# Side-chain requirements for an antibody Fv against a Burkholderiales translational machinery protein

A surface rich in alanine and threonine gives an antibody little to grip. Small side chains bury little area, and any polar group covered beside them needs a partner to replace the water it loses. The site considered here, on a translational machinery protein from Burkholderiales, poses this problem across a stretch of helix, loop and strand that also carries aliphatic and charged residues.

The target sequence, possibly one domain of the protein, is: MSLNNAVVWLDHVKAHVIHFDKDAAESESLKTHSTHPHPHVKHGDSHASEDDNTRFYNEIAATLKDSQQILVVGPAGEKTAFMKHLTANATAIADKVKAVETVDHPSDSQLLSFARQHFISAGGLQ

The starting Fv is: VH: QVQLVQSGAEVKKPGSSVKVSCKASGGTISEYAVSWVRQAPGQGLEYLGWIVDLIEFEKYNEKFKGRVTITADKSTSTAYMELSSLRSEDTAVYYCARGAEPIAGYSGLLAYWGQGTMVTVSS VL: DVVMTQSPLSLPVTLGQPASISCRSSQSLLTKYGVTYLYWFQQRPGQSPRRLIYKVSDRSSGVPDRFSGSGSGTDFTLKISRVEAEDVGVYYCMQFLNNTITFGQGTKLEIK

Predicted complex (target, then binder):
């Protein structure tokens, strides 16, 4: 039996992905692939390059390929950036995203409870 | 069911701009894929671009490179298409169309159509 | 750029007879996730376009079951099992690969 629902919480450092139904859940964590600062000419880009963000988002998308309903959440702009990436590069997965909402740094149990309640309120937890 | 109601016909001179509105009634705009499509007299359908305002995604037909801007206003449930540097070849009916499902549902693009807005560009 | 080519461009049909419209893409529309974004639209004289089919074969709400879509890869077909007077108009296929939209040239269906 597959867990058909997913919630992804992400910020600029990491993602938490929970696959769940009414009774069961499986979670995993993914971390960004930060790049080094440019040592030769430019300064200031110390967090992540577009290539590193692309790789991070692709890894998250891979966890979602069999999901039927997806909730994407996070505290800041990374949820929007991830949705832009899915829309551009994995449109069929983007098709399964039902909502994008602001959620600040939950525990895994808080995230799961939030996601279950979201789909119950939306007319169906599968 | 959502209904898309577009602004009225426009007559414009070459070199000017036009901004066409598309208001959703019975629904919303910002969460959906909203597309703009035109049809010159006696011709087929031609895509201009599409956006999903909520996720800040936009994609434009390269033919119009820099001449088309599509925006949305969540508070009024209205999308806009602005076409600049008008030419006589831009004379067409301009349609807005919205997807069936929010955010997700790119398989359901162009489910609901506005009535069209005639834009005539003449010197 | 994906080019969509329809045939025939003009399709006179006797009322009550079947009709078939072909749409071919310049490259495969199959995505790596197995979804094919291929659509059919009907535009009756003087009206806005109306979506008939999405995902190759799924009928939009309110579309009669005499309309059916099929195909895969680069070759797609819209069939009307029995043409009715209200079916007069222009039919367009559309693709959505790489976030770009391309329409076919249109097929004008007429009752002869």
């Amino acid at each position: 039996m597959s867990l058909n629902n997913a919630v992804v919480w992400l910020d600029h450092v990491k993602a938490h992905v929970i696959h769940f139904d009414k009774d069961a859940a499986e979670s995993e964590s993914l971390k960004t692939h930060s790049t080094h600062p440019h040592p030769h000419v430019k300064h200031g880009d110390s967090h992540a390059s577009e290539d590193d963000n692309t790789r991070f988002y692709n890894e998250i998308a891979a966890t979602l390929k069999d999901s039927q309903q997806i909730l994407v959440v996070g505290p800041a702009g990374e949820k929007t950036a991830f949705m832009k990436h899915l829309t551009a590069n994995a449109t069929a997965i983007a098709d399964k995203v039902k909502a994008v909402e602001t959620v600040d740094h939950p525990s895994d149990s808080q995230l799961l409870s939030f996601a279950r309640q979201h789909f119950i309120s939306a007319g169906g937890l599968q | 069911q959502v209904q898309l109601v577009q602004s009225g016909a426009e007559v414009k001179k070459p070199g000017s701009s036009v901004k066409v509105s598309c208001k959703a009634s019975g629904g919303t705009i910002s969460e959906y894929a909203v597309s703009w499509v035109r049809q010159a007299p006696g011709q087929g359908l031609e895509y201009l671009g599409w956006i999903v305002d909520l996720i800040e995604f936009e994609k434009y037909n390269e033919k119009f490179k820099g001449r088309v801007t599509i925006t949305a206003d969540k508070s009024t449930s209205t999308a806009y298409m602005e076409l600049s540097s008008l030419r006589s070849e831009d004379t067409a009916v301009y349609y807005c169309a919205r997807g069936a499902e929010p955010i997700a549902g790119y398989s359901g693009l162009l489910a609901y159509w506005g009535q069209g807005t005639m834009v005539t560009v003449s010197s | 750029d994906v080019v969509m080519t329809q045939s025939p461009l003009s399709l006179p049909v006797t009322l009550g007879q079947p009709a078939s419209i072909s749409c071919r893409s310049s490259q495969s529309l199959l995505t790596k996730y197995g979804v094919t974004y291929l659509y059919w639209f009907q535009q009756r004289p003087g009206q806005s376009p109306r979506r008939l089919i999405y995902k190759v074969s799924d009928r939009s709400s309110g579309v009669p079951d005499r309309f059916s879509g099929s195909g895969s890869g680069t070759d797609f077909t819209l069939k009307i099992s029995r043409v009715e007077a209200e079916d007069v108009g222009v039919y367009y296929c559309m693709q959505f690969l790489n976030n770009t939209i391309t329409f076919g040239q249109g097929t004008k269906l007429e009752i002869k």

All structures and binding outcomes described here are computed predictions, not measurements. Numbering is sequential along each chain and follows no antibody convention. Binder residues are marked VH or VL, and unmarked residues belong to the target.

Initially, CDR-H2 lies against the target helix between Thr80 and Ala88, CDR-H3 reaches from Thr87 to Lys98, and the VL loops cover much of the segment from Thr87 to Asp95. Each candidate is built from, and compared with, the best design so far, called the incumbent. Its substitutions are kept only if it takes that place.

## 1. VH Ala104Gly, VH Tyr106Phe and VL Asn98Asp

With VH Ala104Gly, VH Tyr106Phe and VL Asn98Asp, the Fv is predicted to bind better than the starting design. VH Phe106 gives up the tyrosine's hydrogen bond to Thr87 but keeps its packing against Thr87, Thr91, Ala94 and Asp95, suggesting that the ring matters more than the hydroxyl. VH Gly104 loses the methyl that rested on Ala94, perhaps freeing the loop to settle, while VL 98 makes no lasting contact in either form. All three substitutions pass into the new incumbent, their contributions unseparated.

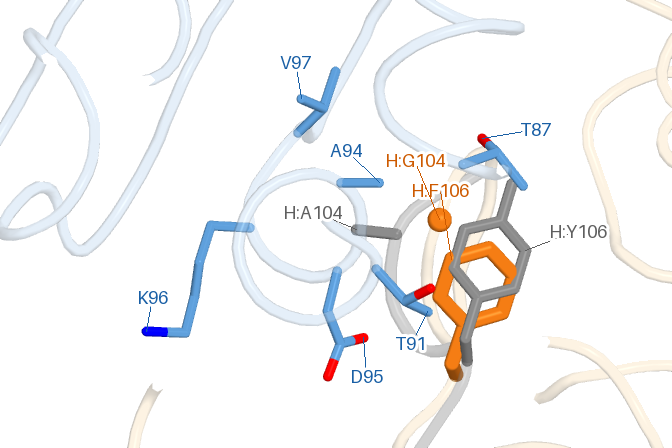
VH Tyr106Phe and VH Ala104Gly, with old side chains in gray, new ones in orange, and target residues including Thr87, Thr91, Ala94 and Asp95 in blue. The close-ups each come from a single predicted structure, whose polar contacts are dashed; the text follows the consensus of the predictions, so the two can differ.

## 2. VH Leu54Phe, VH Pro102Leu and VL Tyr37Phe

The candidate carrying VH Leu54Phe, VH Pro102Leu and VL Tyr37Phe scores below the incumbent. VH Phe54 gains packing against Thr80 and Val100, and VH Leu102 remains peripheral. However, VL Phe37 lacks the hydroxyl that bonded to Asp95, and VH Ile103 shifts from Val97 and Ala99 to Met83. Covering a carboxylate while removing its partner is a plausible cost.

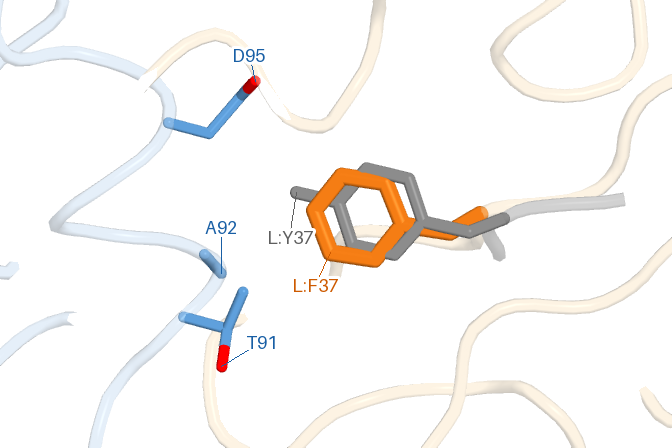
VL Tyr37Phe beside target Thr91, Ala92 and Asp95.

## 3. VH Glu56Leu, VH Gly105Lys and VL Phe96Leu

Combining VH Glu56Leu, VH Gly105Lys and VL Phe96Leu is expected to give a much weaker binder. VH Leu56 preserves the contact with Thr80, but VL Leu96 loses the ring's hold on Thr91. VH Lys105 hydrogen-bonds to the Asp95 backbone while bringing its positive charge near Lys98. Repulsion and lost packing may both contribute.

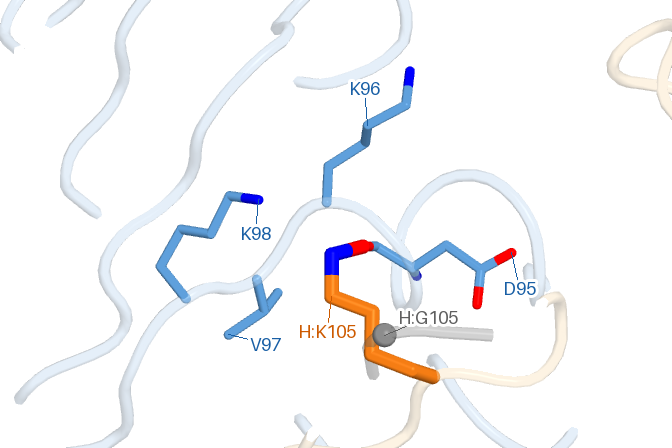
VH Gly105Lys with the target segment from Asp95 to Lys98.

## 4. VH Glu56Asp, VH Gly104Ala and VL Asn99Ala

After VH Glu56Asp, VH Gly104Ala and VL Asn99Ala, the Fv is predicted to bind worse. The shorter VH Asp56 trades packing on Thr80 for a backbone hydrogen bond with Lys84, and VL Ala99 loses the amide's bonds to the Thr87 and Ala88 backbone. VH Ala104 regains Ala94, yet VH Ile103 leaves Val97 and Ala99, so the restored methyl may displace the loop.

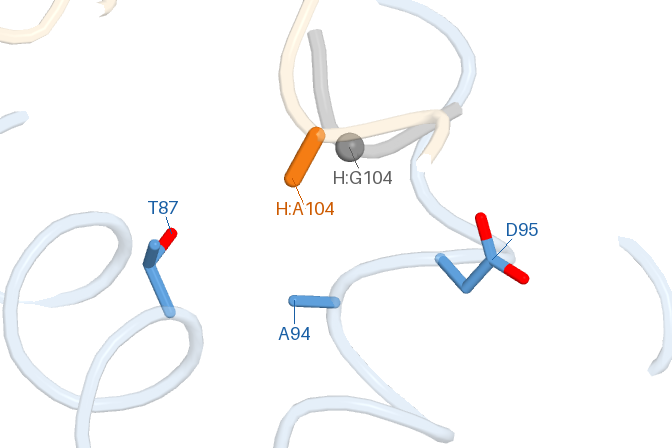
VH Gly104Ala near target Thr87, Ala94 and Asp95.

## 5. VH Ile103Pro, VH Phe106Arg and VL Asp98Asn

VH Ile103Pro, VH Phe106Arg and VL Asp98Asn together score below the incumbent. VH Pro103 exchanges Ala99 for Lys98, and VL Asn98 stays out of steady contact. VH Arg106 retains Thr91 and the backbone bond to Asp95 but loses the ring's wider packing, and VL Phe96 also disengages from Thr91. A flexible, charged chain probably covers this patch less well than a flat ring.

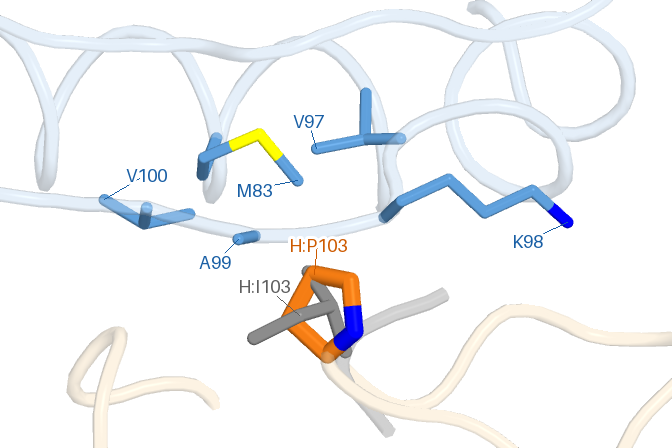
VH Ile103Pro with target Met83 and Val97 through Val100.

## 6. VH Leu54Val, VH Gly105Leu and VH Phe106Trp

An Fv bearing VH Leu54Val, VH Gly105Leu and VH Phe106Trp is predicted to bind far worse. It cannot be placed reliably on the target, so no new contacts are available to explain the result. Enlarging adjacent residues beside Asp95 could crowd CDR-H3, although this is conjecture.

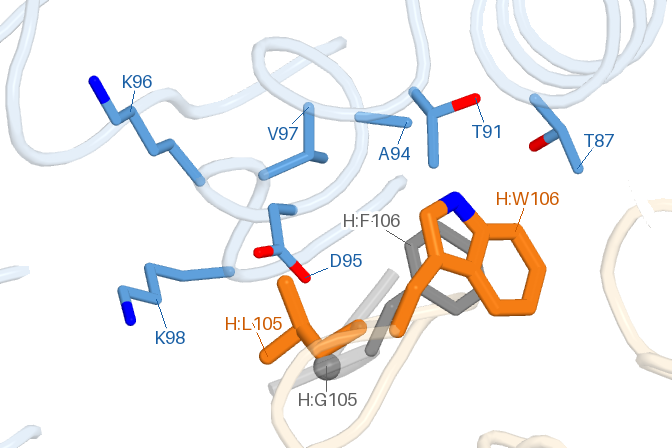
VH Phe106Trp and VH Gly105Leu with target Thr87, Thr91 and Ala94 through Lys98.

## 7. VH Leu54Ile, VH Phe106Tyr and VH Ser107Arg

A weaker binder is expected from VH Leu54Ile, VH Phe106Tyr and VH Ser107Arg.

Correction-free comparison of the contacts shows that VH Ile54 loses only marginal contacts, while VH Tyr106 restores the hydrogen bond to Thr87. VH Arg107 adds contact with Asp95 but sits close to Lys98. As in candidate 3, like-charge repulsion may outweigh the added bonds.

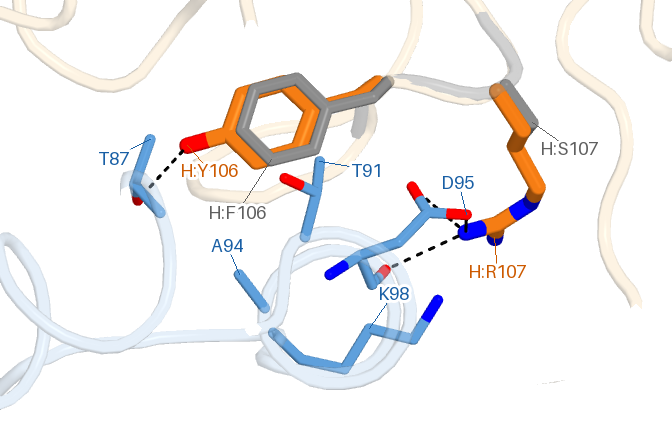
VH Phe106Tyr and VH Ser107Arg beside target Thr87, Thr91, Ala94, Asp95 and Lys98.

## 8. VH Gly104Asn and VH Ser107Tyr

The pair VH Gly104Asn and VH Ser107Tyr scores below the incumbent. Both larger side chains find packing, against Ala94 and Asp95 respectively. Asp95, however, loses its hydrogen bonds with the VH 107 backbone and VL Tyr37, and VH Ile103 slips off Val97. The added bulk appears to disturb the polar arrangement around the aspartate.

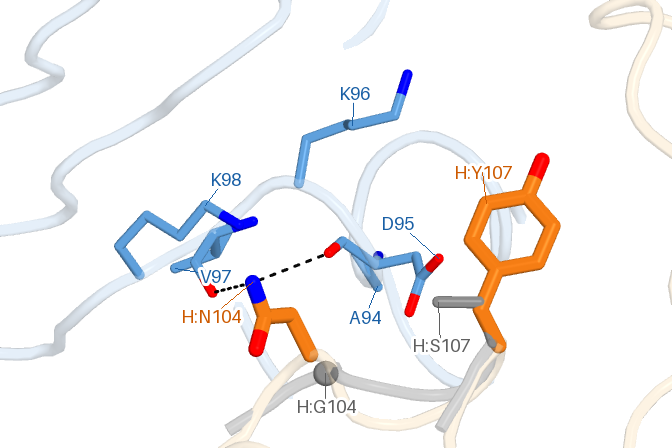
VH Gly104Asn and VH Ser107Tyr along target Ala94 through Lys98.

## 9. VH Val52Leu and VH Ile103Val

With VH Val52Leu and VH Ile103Val, the candidate is expected to be a stronger binder, and it becomes the incumbent. The smaller VH Val103 keeps Val97, Ala99 and Val100 and adds Lys98, while VL Asn99 gains packing on Thr87. The backbones of VH Gly104 and VH Gly105 now bond to Val97 and Asp95 respectively, suggesting a more closely seated loop. VH Leu52 has no persistent target contact but may help indirectly.

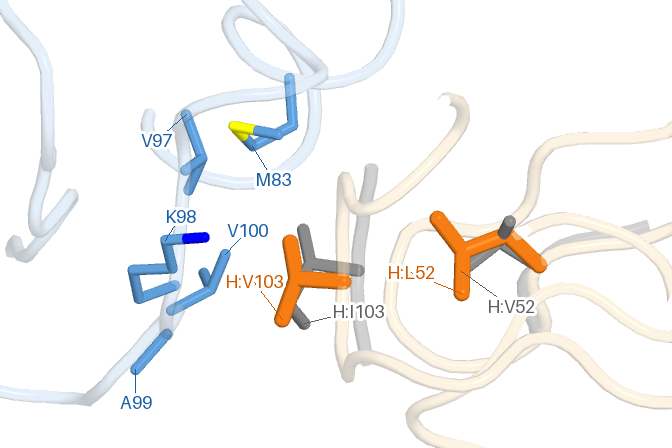
VH Ile103Val and VH Val52Leu with target Met83 and Val97 through Val100.

## 10. VH Ser30Asn, VH Glu101Gln and VL Asn99Ala

Introducing VH Ser30Asn, VH Glu101Gln and VL Asn99Ala leaves predicted binding about the same, and the incumbent stands. Neither VH position steadily engages the target before or after. VL Ala99 gives up the asparagine's packing and hydrogen bond at Thr87, which may be worth little more than the amide's interactions with water.

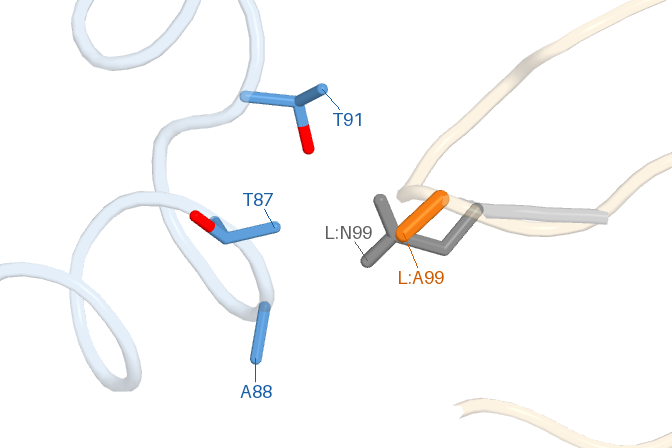
VL Asn99Ala beside target Thr87, Ala88 and Thr91.

## 11. VH Gly104Ala, VH Phe106Arg and VL Asn99Ala

The combination of VH Gly104Ala, VH Phe106Arg and VL Asn99Ala scores far below the incumbent. VH Arg106 hydrogen-bonds to Thr91 and the Thr87 backbone but sheds most of the ring's packing. The backbone bonds from VH 104 to Val97 and from VH Gly105 to Asp95 disappear, and VH Val103 leaves Ala99. Since VL Asn99Ala is tolerated in candidate 10, the CDR-H3 substitutions are the likelier cause.

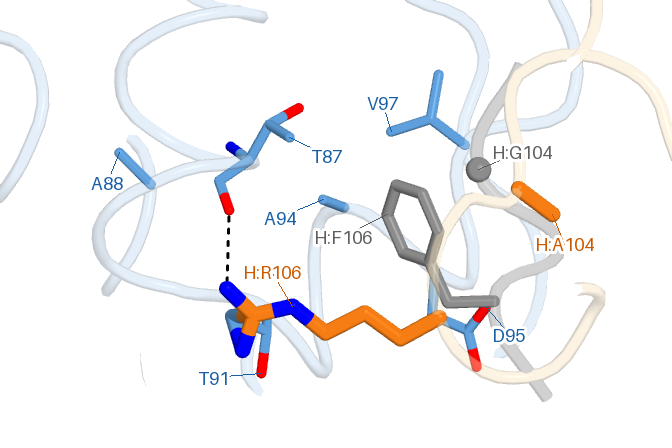
VH Phe106Arg and VH Gly104Ala with target Thr87, Thr91, Ala94, Asp95 and Val97.

## 12. VL Leu30Val and VL Asn99Ala

VL Leu30Val with VL Asn99Ala scores roughly level with the incumbent and is not retained. VL 30 has no stable target contact in either form. VL Ala99 again loses the Thr87 bond, possibly offset by new packing of VH Phe57 on Lys84, VL Tyr33 on Lys65 and VL Tyr37 on Ala92.

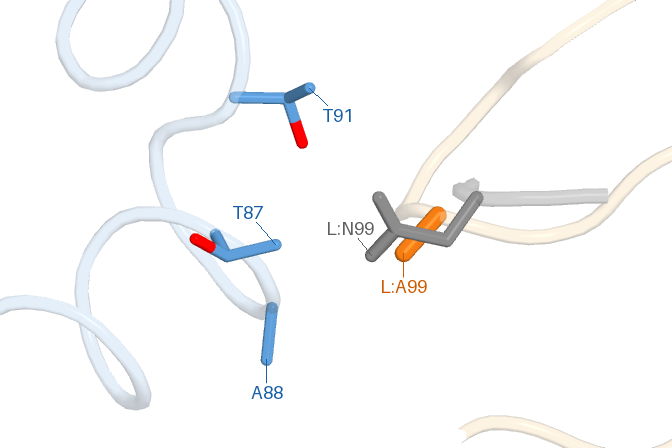
Target Thr87, Ala88 and Thr91 around VL Asn99Ala.

## 13. VH Gly104Ala, VH Phe106Leu and VL Asn99Gly

Carrying VH Gly104Ala, VH Phe106Leu and VL Asn99Gly, this candidate is expected to be a far weaker binder. VH Leu106 packs only against Thr91, and VL Gly99 merely grazes Thr87 and Ala88. VH Ala104 meets Ala94, but the backbone bonds at VH 104 and VH 105 are lost as in candidate 11. Hydrophobicity alone seems not to replace the ring, although the alanine may share responsibility.

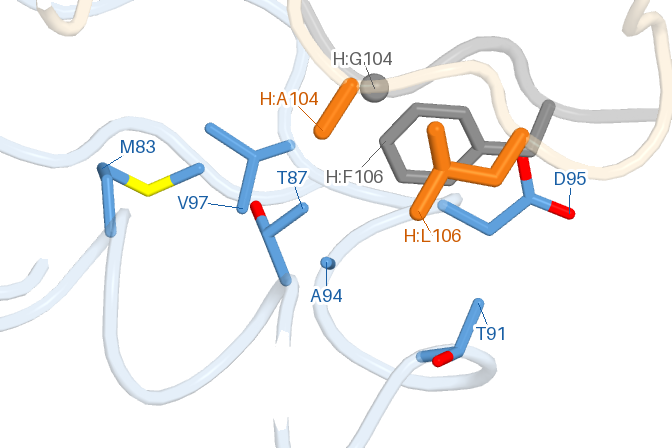
VH Phe106Leu and VH Gly104Ala with target Met83, Thr87, Thr91, Ala94, Asp95 and Val97.

## 14. VL Lys32Gln and VL Asn99Ala

With VL Lys32Gln and VL Asn99Ala, the Fv is predicted to bind about as well as the incumbent, which remains in place. VL 32 loses a glancing contact with Asn89, and VL Ala99 only brushes Thr87 and Thr91. Neither original side chain appears essential.

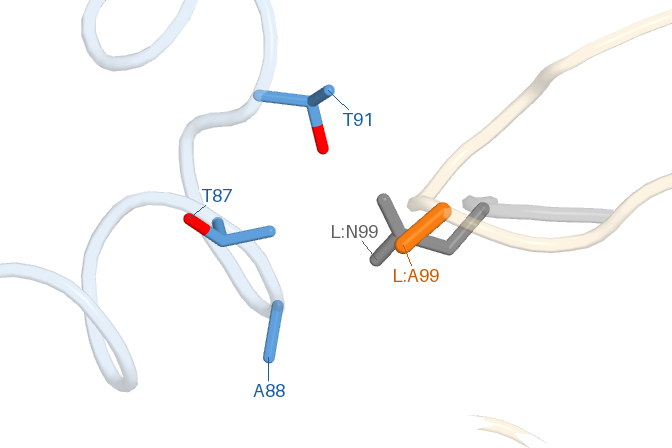
VL Asn99Ala shown with target Thr87, Ala88 and Thr91.

## 15. VH Ile55Ser and VH Phe106Ser

Together, VH Ile55Ser and VH Phe106Ser yield a candidate predicted to bind much worse, with no dependable placement on the target. In the incumbent, VH Ile55 rests on Met83 and VH Phe106 spans Thr87, Thr91, Ala94 and Asp95. Small polar serines presumably remove too much nonpolar surface, though their separate effects are unknown.

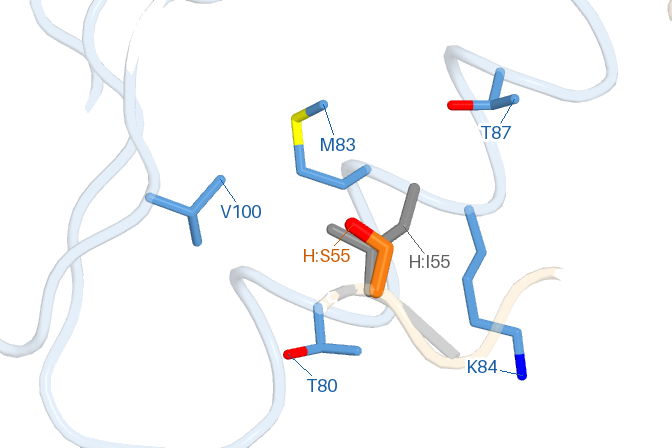
VH Ile55Ser, superimposed on the incumbent's pose, with target Thr80, Met83, Lys84, Thr87 and Val100.

## 16. VH Glu56Asp and VL Asn99Pro

Pairing VH Glu56Asp with VL Asn99Pro is expected to produce a weaker binder. VH Asp56 leaves Thr80 and scarcely reaches Lys84, while VL Pro99 loses the bond to Thr87. Because alanine loses that bond without evident cost, the shortened acid or proline's backbone constraint is the more plausible cause.

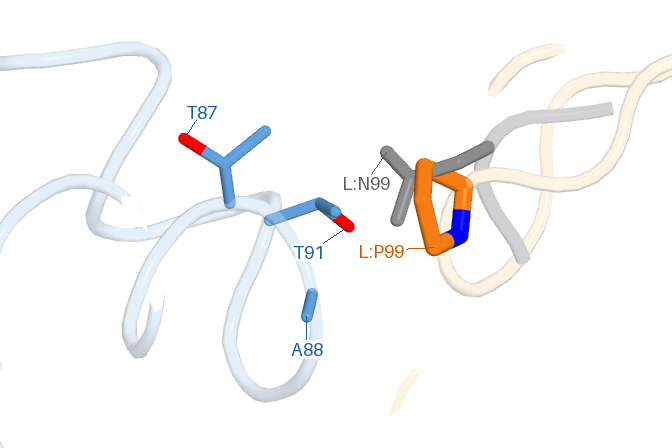
VL Asn99Pro beside target Thr87, Ala88 and Thr91.

## 17. VH Gly99Ser, VL Lys32Gln and VL Asn99Ala

VH Gly99Ser, VL Lys32Gln and VL Asn99Ala make no appreciable difference to predicted binding and are not kept. VH 99 forms no sustained target contact as either residue. The VL substitutions loosen contact with Asn89 and Thr87 as before, and the extra packing seen in candidate 12 returns.

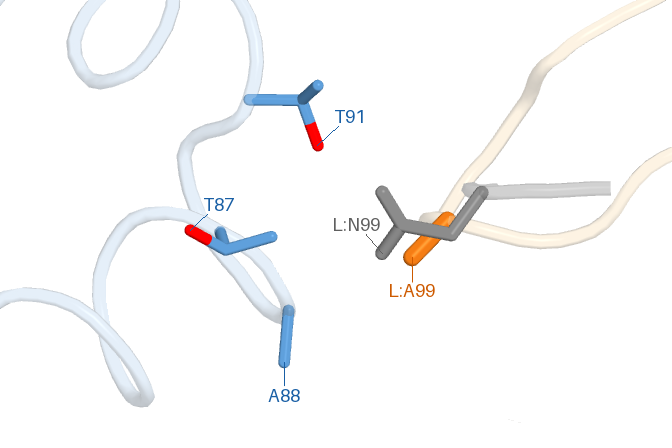
VL Asn99Ala near target Thr87, Ala88 and Thr91.

## The resulting design and what the target favors

The best design overall is candidate 9, which is predicted to bind far better than the start and has a confidently modelled interface. It carries VH Val52Leu, VH Ile103Val, VH Ala104Gly, VH Tyr106Phe and VL Asn98Asp.

Its sequence is: VH: QVQLVQSGAEVKKPGSSVKVSCKASGGTISEYAVSWVRQAPGQGLEYLGWILDLIEFEKYNEKFKGRVTITADKSTSTAYMELSSLRSEDTAVYYCARGAEPVGGFSGLLAYWGQGTMVTVSS VL: DVVMTQSPLSLPVTLGQPASISCRSSQSLLTKYGVTYLYWFQQRPGQSPRRLIYKVSDRSSGVPDRFSGSGSGTDFTLKISRVEAEDVGVYYCMQFLDNTITFGQGTKLEIK

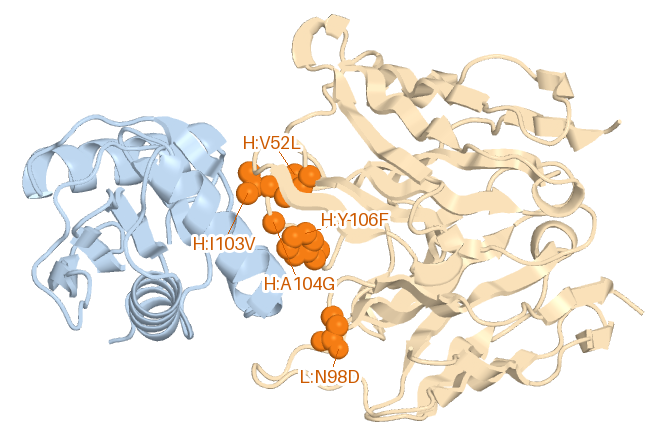
The whole final complex, with the target in pale blue, the binder in pale orange and side chains that differ from the start as orange spheres.

Because substitutions always come in groups, preferences at single positions are inferences. The predictions favor a compact CDR-H3 with one aromatic anchor. Valine at VH 103 lies along Val97 to Val100, glycines at VH 104 and VH 105 let the backbones meet, and phenylalanine at VH 106 covers Thr87, Thr91, Ala94 and Asp95. Asp95 is best served by keeping its polar partners, including the backbone of a small VH Ser107 and the hydroxyl of VL Tyr37.

Around this core, the favored design keeps nonpolar packing from VH Trp50, VH Ile55 and VH Phe57 on the helix bearing Met83 and Thr87, with VH Glu56 long enough to reach Thr80. VL Phe96 supplies a ring against Thr91, and VL Tyr33 and VL Val35 cover Ala92. VL 99 accepts alanine, and the peripheral VH 30, VH 99, VH 101, VL 30 and VL 32 tolerate the modest changes tried.

The predictions disfavor added bulk at VH 104 and VH 105, positive charge near Lys98, and nonaromatic residues at VH 106, where the larger tryptophan also finds no support. At this site they favor a closely seated loop over extra side-chain contacts gained at its expense.